A binder for this site on a VOC domain-containing protein faces mixed chemistry: a loop carrying proline and tryptophan, a glutamate and a lysine just before it, and a nearby chain end offering an isoleucine and polar backbone groups. Structures and outcomes alike are computed here, so each verdict comes from a prediction, not an assay.

Target sequence: MKYGYTIIYVSSVEETLEFYSKAFGFEIKFIHESKAYGELNTGETTLAFASHEMGNMNLGGKYIKASVEAEPFGIELAFVTENVASAFNKAVESGAIPIKEPEEKPWGQLVGYVRAVDGSVIELCSPIGS

Starting minibinder: SNKEMFEEFKQWVKYTRITEERYIKVAGYSIRKIIKYIKGGSPKDIGKAILFIAMLIYLTVEYIKRNQ

Modelled complex:
């Protein structure tokens, strides 16, 4: 079994994909013609977004909608980069909400946190020992 | 504080799988910090060098213990 996809249900698939591309530098892999689904190029596991209309069809709407206006879910997405301070600043300039400024950990990892426009918690971190 | 940093490091070592690759990378980082702070030479810098020496020893002891 492989972990193939993380799918986040959002109010605007296009706007969310554009945010993640601008904020974090991921390429948009594609956006479905319906605009109800799209994917980023995020490596081995695909980060994807779907409309709440698809969430209604797939899940009967039986989920809590993520939002920056509510408490974050107990989930984080960790994006690894060599340039955490620059990535943090770029994310905030692109509309992410800062949670915690980058801090150097004693095991050689720079770690910061932002909130994405869909309400997801994003950890931006360097490789261990960097 | 130096106390807080050492406690955080010990917790990370406790809950992290320390592979050979991770050991080499973190030990290398500790050595670079030791050298940096020795070159700095102030009392605060020497205190930091001692901290990273202690963390390197702790990491090495834990790595050896888990591979016995």
């Amino acid at each position: 079994m492989k972990y193939g996809y993380t799918i986040i249900y959002v109010s605007s698939v296009e706007e969310t994909l554009e945010f993640y591309s601008k904020a974090f530098g991921f390429e948009i892999k594609f956006i479905h013609e319906s605009k109800a689904y799209g994917e980023l190029n995020t490596g081995e596991t695909t980060l994807a977004f779907a409309s709440h209309e698809m969430g209604n069809m797939n899940l009967g709407g039986k989920y809590i909608k993520a939002s920056v206006e509510a408490e974050p879910f107990g989930i984080e997405l960790a994006f690894v980069t060599e340039n955490v301070a620059s990535a943090f600043n770029k994310a905030v300039e692109s509309g992410a909400i800062p949670i915690k400024e980058p801090e150097e950990k004693p095991w050689g990892q720079l770690v910061g946190y932002v909130r994405a426009v869909d309400g997801s918690v994003i950890e931006l971190c360097s490789p261990i020992g960097s | 504080s130096n106390k807080e940093m050492f406690e955080e490091f010990k917790q990370w070592v406790k809950y992290t799988r320390i592979t050979e690759e991770r050991y080499i990378k973190v030990a290398g980082y500790s050595i670079r910090k030791i050298i940096k702070y020795i070159k700095g030479g102030s009392p605060k810098d020497i205190g930091k060098a001692i901290l990273f020496i202690a963390m390197l020893i702790y990491l090495t002891v834990e790595y050896i213990k888990r591979n016995q």

The binder has 68 residues, so every residue numbered above 100 is the target's. At the start, Met5, Phe9 and Trp12 of helix 1 together cover target Pro106, Trp107 and Ile128, while Glu8 pairs with Lys105. On helix 2, Val26 and Tyr29 meet Trp107, Tyr29 and Lys33 engage Glu104, and Arg32 hydrogen-bonds to the Gly129 backbone. Met55 of helix 3 rests on Pro106. This design is the first reference, and a variant replaces the reference only by outperforming it.

The F9W, W12L, V26F variant is predicted to be a weaker binder than the reference. All three new side chains touch target Trp107, but position 9 leaves Pro106, and the Ile128 contact passes from position 12 to Phe26. Binder Thr19 picks up Ser130 as Tyr29 and Arg32 release Gly129. Redistributing bulk around the tryptophan seems to spoil the fit.

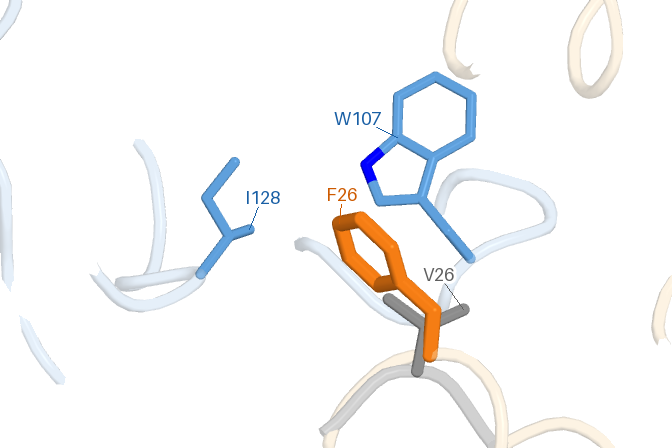
V26F beside target Trp107 and Ile128, with the old side chain gray, the new one orange and target residues blue. The close-ups each come from a single predicted structure, whose polar contacts are dashed; the discussion ignores those that don't recur across predictions.

The predicted verdict on E8D, R22Q and V26G is sharply reduced binding. No reliable bound arrangement emerges. In the reference, Glu8 pairs with target Lys105, Val26 leans on Trp107 and Arg22 only grazes Ile128. Aspartate has less reach, and glycine both removes a nonpolar side chain and tends to loosen helices, so either could contribute.

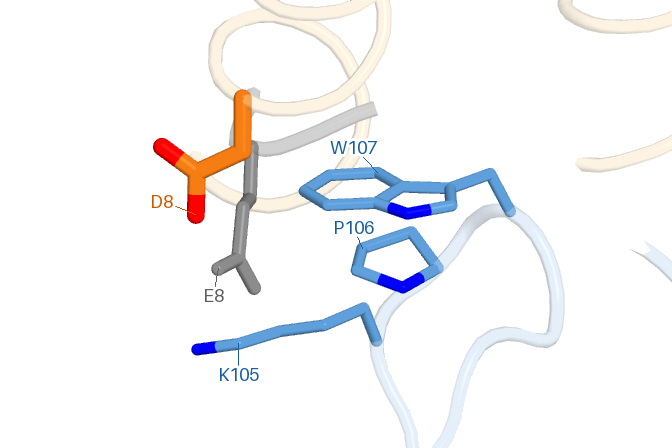
E8D with target Lys105, Pro106 and Trp107.

Entry for R22S, K25E and M55Y: relative to the reference, modelled binding deteriorates greatly. The binder cannot be placed with confidence. Arg22 and Lys25 only skim the target's chain end in the reference, while Met55 sits against Pro106. A rigid ring may not fit where methionine does, though losing positive charge on helix 2 could also matter.

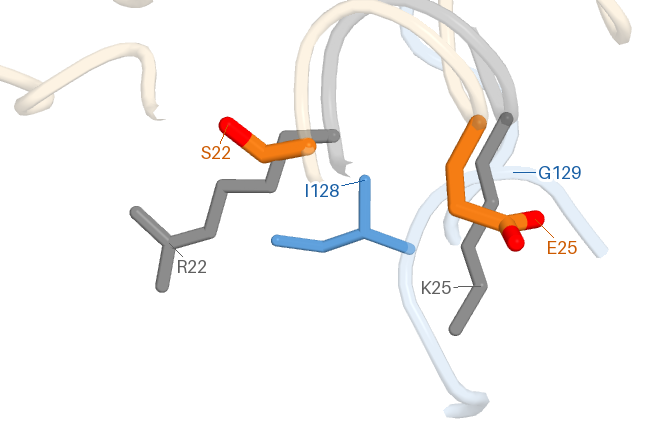
K25E and R22S near target Ile128 and Gly129.

When V26S, Y29E and F52M enter the reference, predicted binding is greatly weakened. The binder shifts, and Ser26 trades packing on target Trp107 for a hydrogen bond to its backbone. Glu29 keeps only Gly108 among the tyrosine's packing partners and puts a negative charge near Glu104, probably turning a hydrogen bond into repulsion. Met52 gives up a marginal touch on Pro106.

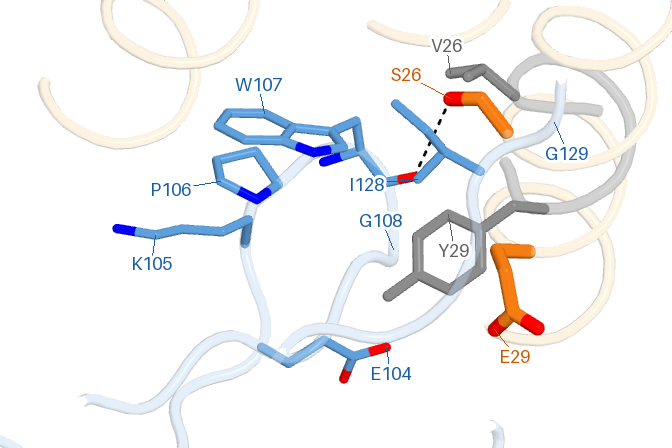
Y29E and V26S with target Glu104 through Gly108, Ile128 and Gly129.

With the reference as baseline, F9I, R22Y and R32K lower predicted affinity substantially. Ile9 retains target Pro106 but loses Trp107, as does binder Glu8. Lys32 does not reproduce the arginine's hydrogen bond to Gly129. Tyr22 gains packing on Ile128, apparently too little to offset changes such as the thinner cover over the tryptophan.

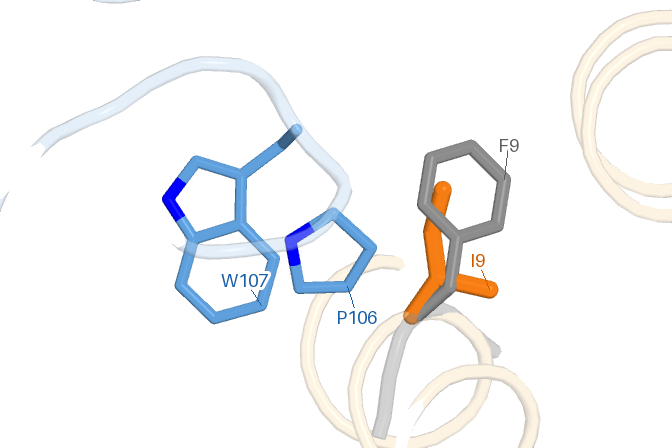
F9I beside target Pro106 and Trp107.

The M5F, E8Q, R32F variant is predicted to bind more strongly than the reference. Phe5 stays on target Pro106, and Gln8 gives up the Lys105 salt bridge while lying against both Pro106 and Trp107. Phe32 has no stable partner, and both it and Tyr29 are off Gly129. Binder Glu21 now packs there, and Thr19 hydrogen-bonds to the Ser130 backbone. These gains plausibly outweigh the losses, though no single swap can take credit. All three carry forward into the new reference.

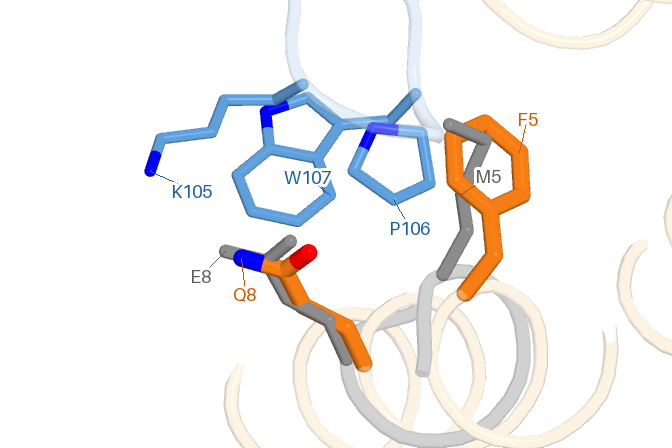
E8Q and M5F with target Lys105, Pro106 and Trp107.

The computed verdict on F5L, E21D and Y29A is reduced binding. Leu5 scarcely reaches target Pro106, and Asp21 keeps the Ser130 hydrogen bond but leaves Gly129. Ala29 loses the hydrogen bond to Glu104 and all packing on Glu104, Trp107 and Gly108. That broad loss makes the missing tyrosine the likeliest cause.

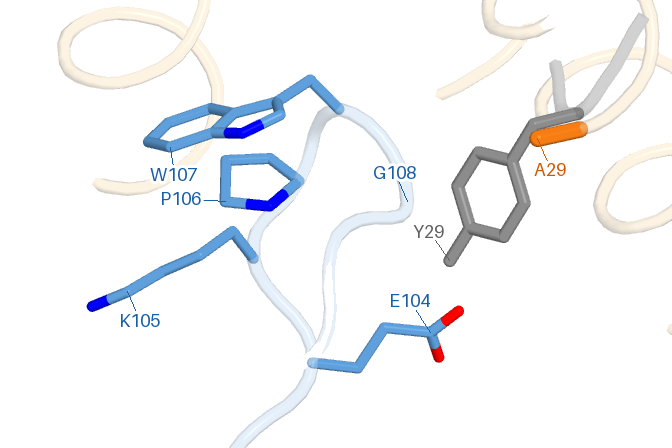
Y29A alongside target Glu104 through Gly108.

Entry for T19K, E21D and R22L: predicted binding falls far below the reference. Lys19, in a binder loop, loses the threonine's hold on target Ser130. Asp21 touches Gly129 without bonding to Ser130, and Leu22 exchanges the arginine's Gly129 hydrogen bond for packing on Ile128. Nonpolar contact appears a poor substitute for these bonds to the target backbone.

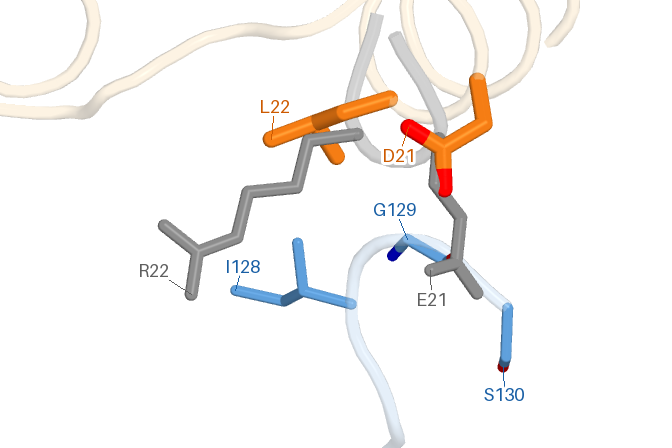
R22L and E21D with target Ile128, Gly129 and Ser130.

When R22N, K25R and M55P are introduced, modelled binding is severely weakened. Asn22 loses the bond to target Gly129, Arg25 only brushes the chain end where lysine packs against Ile128, and Pro55 leaves Pro106. Binder Thr19 also loses Ser130, and Glu21 its Gly129 packing. Proline lacks a backbone hydrogen-bond donor and may additionally distort helix 3.

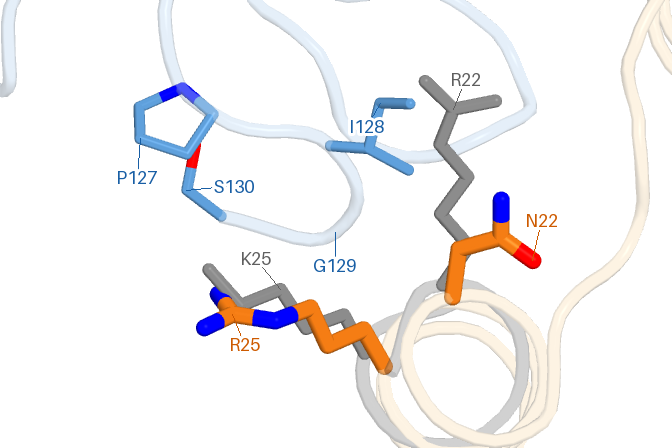
R22N and K25R beside target Pro127 through Ser130.

Against the reference, W12T, Y29N and F52W lower expected affinity by a wide margin. No dependable complex is obtained. The reference has both Trp12 and Tyr29 against target Trp107, so small polar replacements probably strip away much of its cover. Phe52 lies at the fringe of Pro106, and the effect of enlarging it cannot be separated.

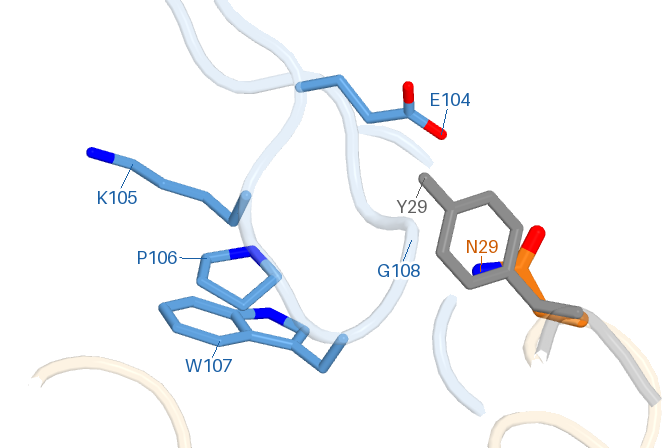
Y29N with target Glu104 through Gly108.

The F9L, E21A, V26I variant is predicted to be a much weaker binder than the reference. Leu9 still meets target Pro106 and Trp107, while Ile26 keeps Trp107 but loses Ile128. Ala21 abandons Gly129 and Ser130. Binder Met55 also leaves Pro106, although Lys25 gains a hydrogen bond to the Pro127 backbone. Several small losses may be adding up.

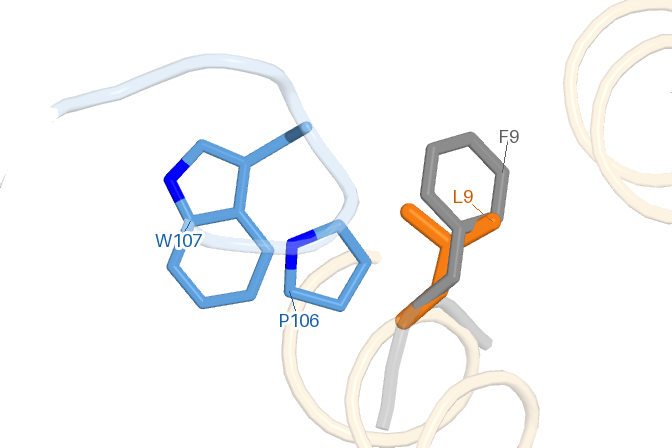
F9L next to target Pro106 and Trp107.

The modelled verdict on E21N, Y29H and K33H is reduced binding. His29 preserves the tyrosine's packing partners but not its hydrogen bond to target Glu104, and His33 loses the salt bridge to that same residue. Asn21 only grazes Gly129 and Ser130. Keeping a ring at position 29 seems insufficient when these polar interactions go together.

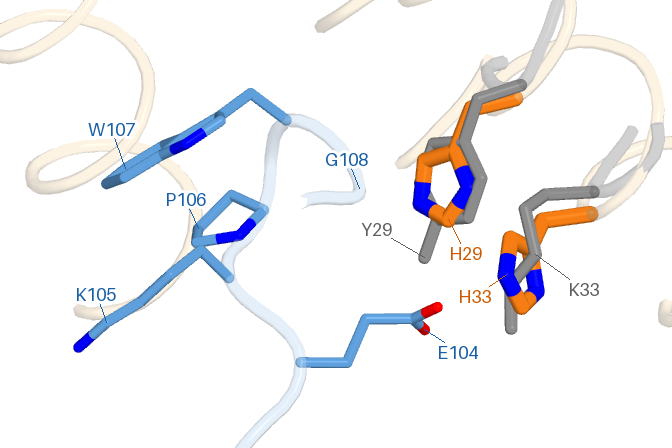
Y29H and K33H with target Glu104 through Gly108.

Entry for F5A, W12F and K25F: relative to the reference, predicted binding improves. Phe12 keeps target Trp107 and adds Ile128, while Phe25 keeps Ile128 and adds Gly108. Each ring thus spans the tryptophan's segment and the chain end. This nonpolar cover may more than repay Ala5's faint contact with Pro106 and the loss of binder Lys33's salt bridge to Glu104. The three swaps carry forward together as the reference.

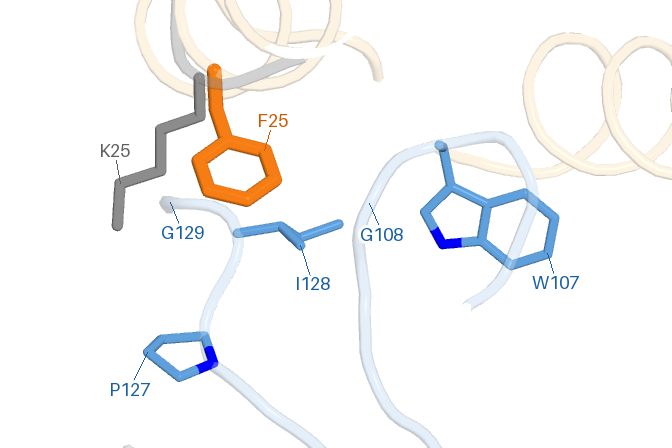
K25F among target Trp107, Gly108, Pro127, Ile128 and Gly129.

When A5S, F9Q and K33V enter this reference, computed binding is greatly weakened. The binder finds no convincing placement. Ala5 and Lys33 are marginal contacts in the reference, whereas Phe9 lies against target Pro106 and Trp107. Offering those rings a polar amide in place of a phenyl group is the most plausible problem.

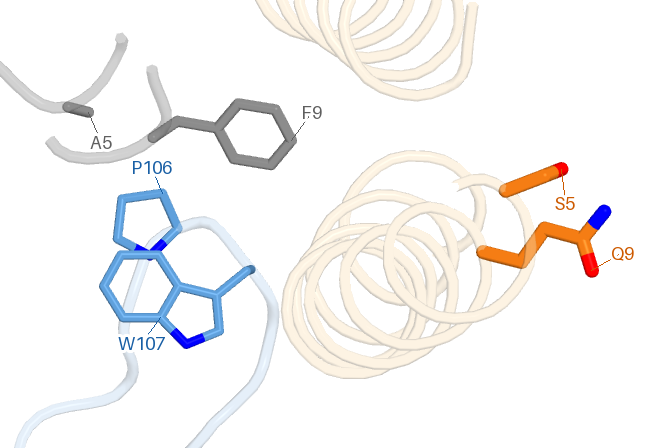
F9Q and A5S, overlaid on the reference pose, with target Pro106 and Trp107.

With the reference as baseline, F12L, Y29W and M55R sharply lower predicted affinity. The bound geometry is too uncertain to read. The swaps remove a ring from target Trp107 and Ile128, take away the tyrosine that hydrogen-bonds to Glu104, and put a charge where methionine meets Pro106. Any of these could be damaging.

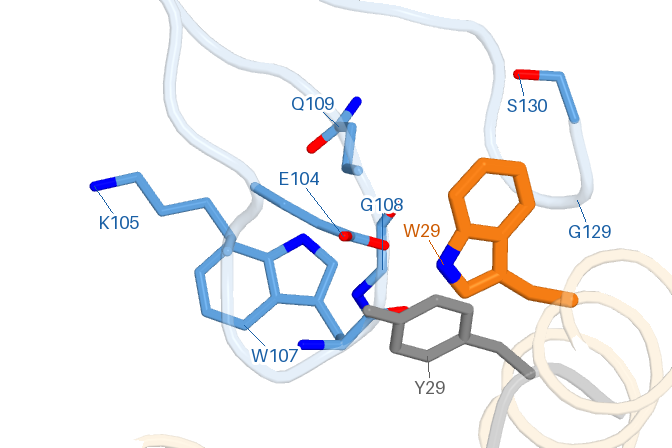
Y29W with target residues including Glu104, Trp107, Gly108 and Gly129.

The F9Y, F25V, K33Q variant is expected to bind more weakly than the reference. Tyr9 retains target Pro106 and Trp107, and Gln33 loses only a glancing contact with Glu104. Val25 holds Ile128 but no longer reaches Gly108. Binder Arg22 also leaves Ile128, while Ala5 settles on Pro106. Reduced cover around position 25 may explain the result, though the added hydroxyl at 9 could contribute.

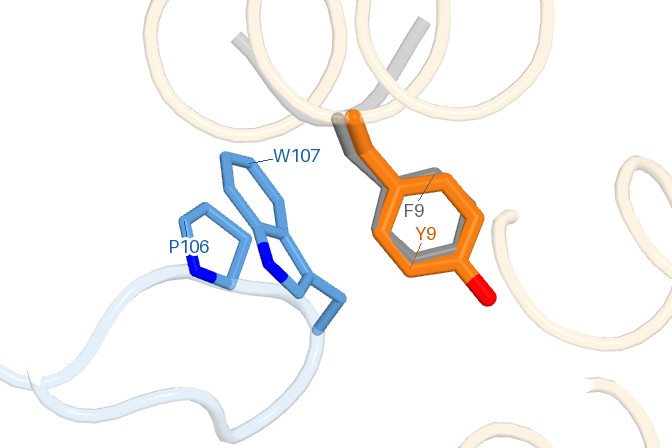
F9Y beside target Pro106 and Trp107.

The predicted verdict on F12L, E21I and K33H is greatly reduced binding. There is no trustworthy pose to inspect. An isoleucine side chain cannot replace Glu21's hydrogen bond to target Ser130, and leucine lacks the flat face that Phe12 offers Trp107 and Ile128. Both seem likelier causes than changing Lys33, which hardly reaches Glu104.

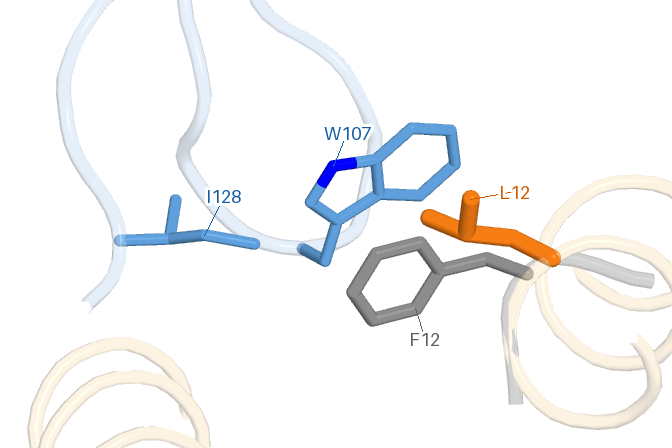
F12L, overlaid on the reference pose, with target Trp107 and Ile128.

Entry for R17H, E21D and F25M: relative to the reference, computed binding deteriorates. Loop position 17 has no lasting target contact before or after, and Asp21 keeps the glutamate's interactions with Gly129 and Ser130. Met25 stays on Ile128 but loses Gly108. This suggests that the ring's span matters, although the swap is not tested alone.

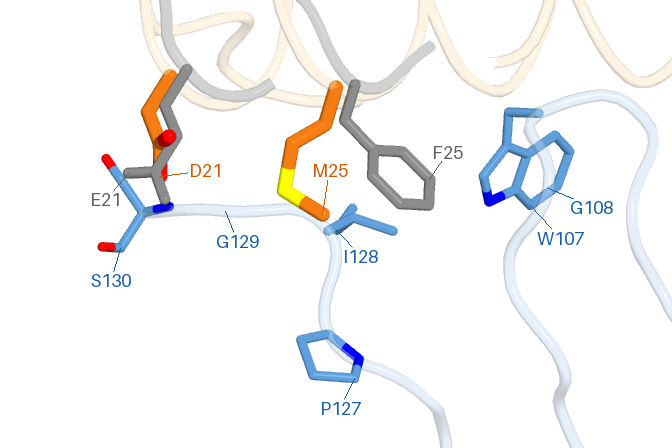
F25M and E21D with target Trp107, Gly108 and Pro127 through Ser130.

The best design overall differs from the start by M5A, E8Q, W12F, K25F and R32F. It is predicted to bind far better than the start, and its interface is modelled with confidence.

Final sequence: SNKEAFEQFKQFVKYTRITEERYIFVAGYSIFKIIKYIKGGSPKDIGKAILFIAMLIYLTVEYIKRNQ

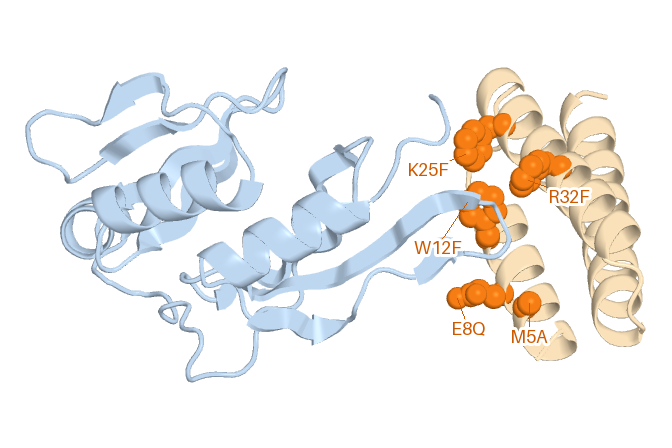
The final complex, with the target pale blue, the binder pale orange and side chains that differ from the start as orange spheres.

The predictions favor a fitted, largely aromatic cover over target Pro106, Trp107, Gly108 and Ile128. On the binder, that means phenylalanine at 9, 12 and 25, compact valine at 26 and flexible methionine at 55, with Gln8 alongside. Tyrosine suits position 29, apparently because it combines ring packing with a hydrogen bond to Glu104. At the target's chain end, the preference is for polar partners, with binder Thr19, Glu21 and Arg22 bonding to the backbone of Gly129 and Ser130. The starting salt bridges, the hydrogen bond from position 32 and a large side chain at 5 all appear dispensable.

Because the swaps come in groups, each positional preference is an inference. Within that limit, the predictions argue against replacing the interface rings with aliphatic or small polar residues, enlarging 9, 26 or 29, placing an acid beside target Glu104, putting glycine or proline at helical contact positions, and giving up the hydrogen bonds to the target's terminal backbone.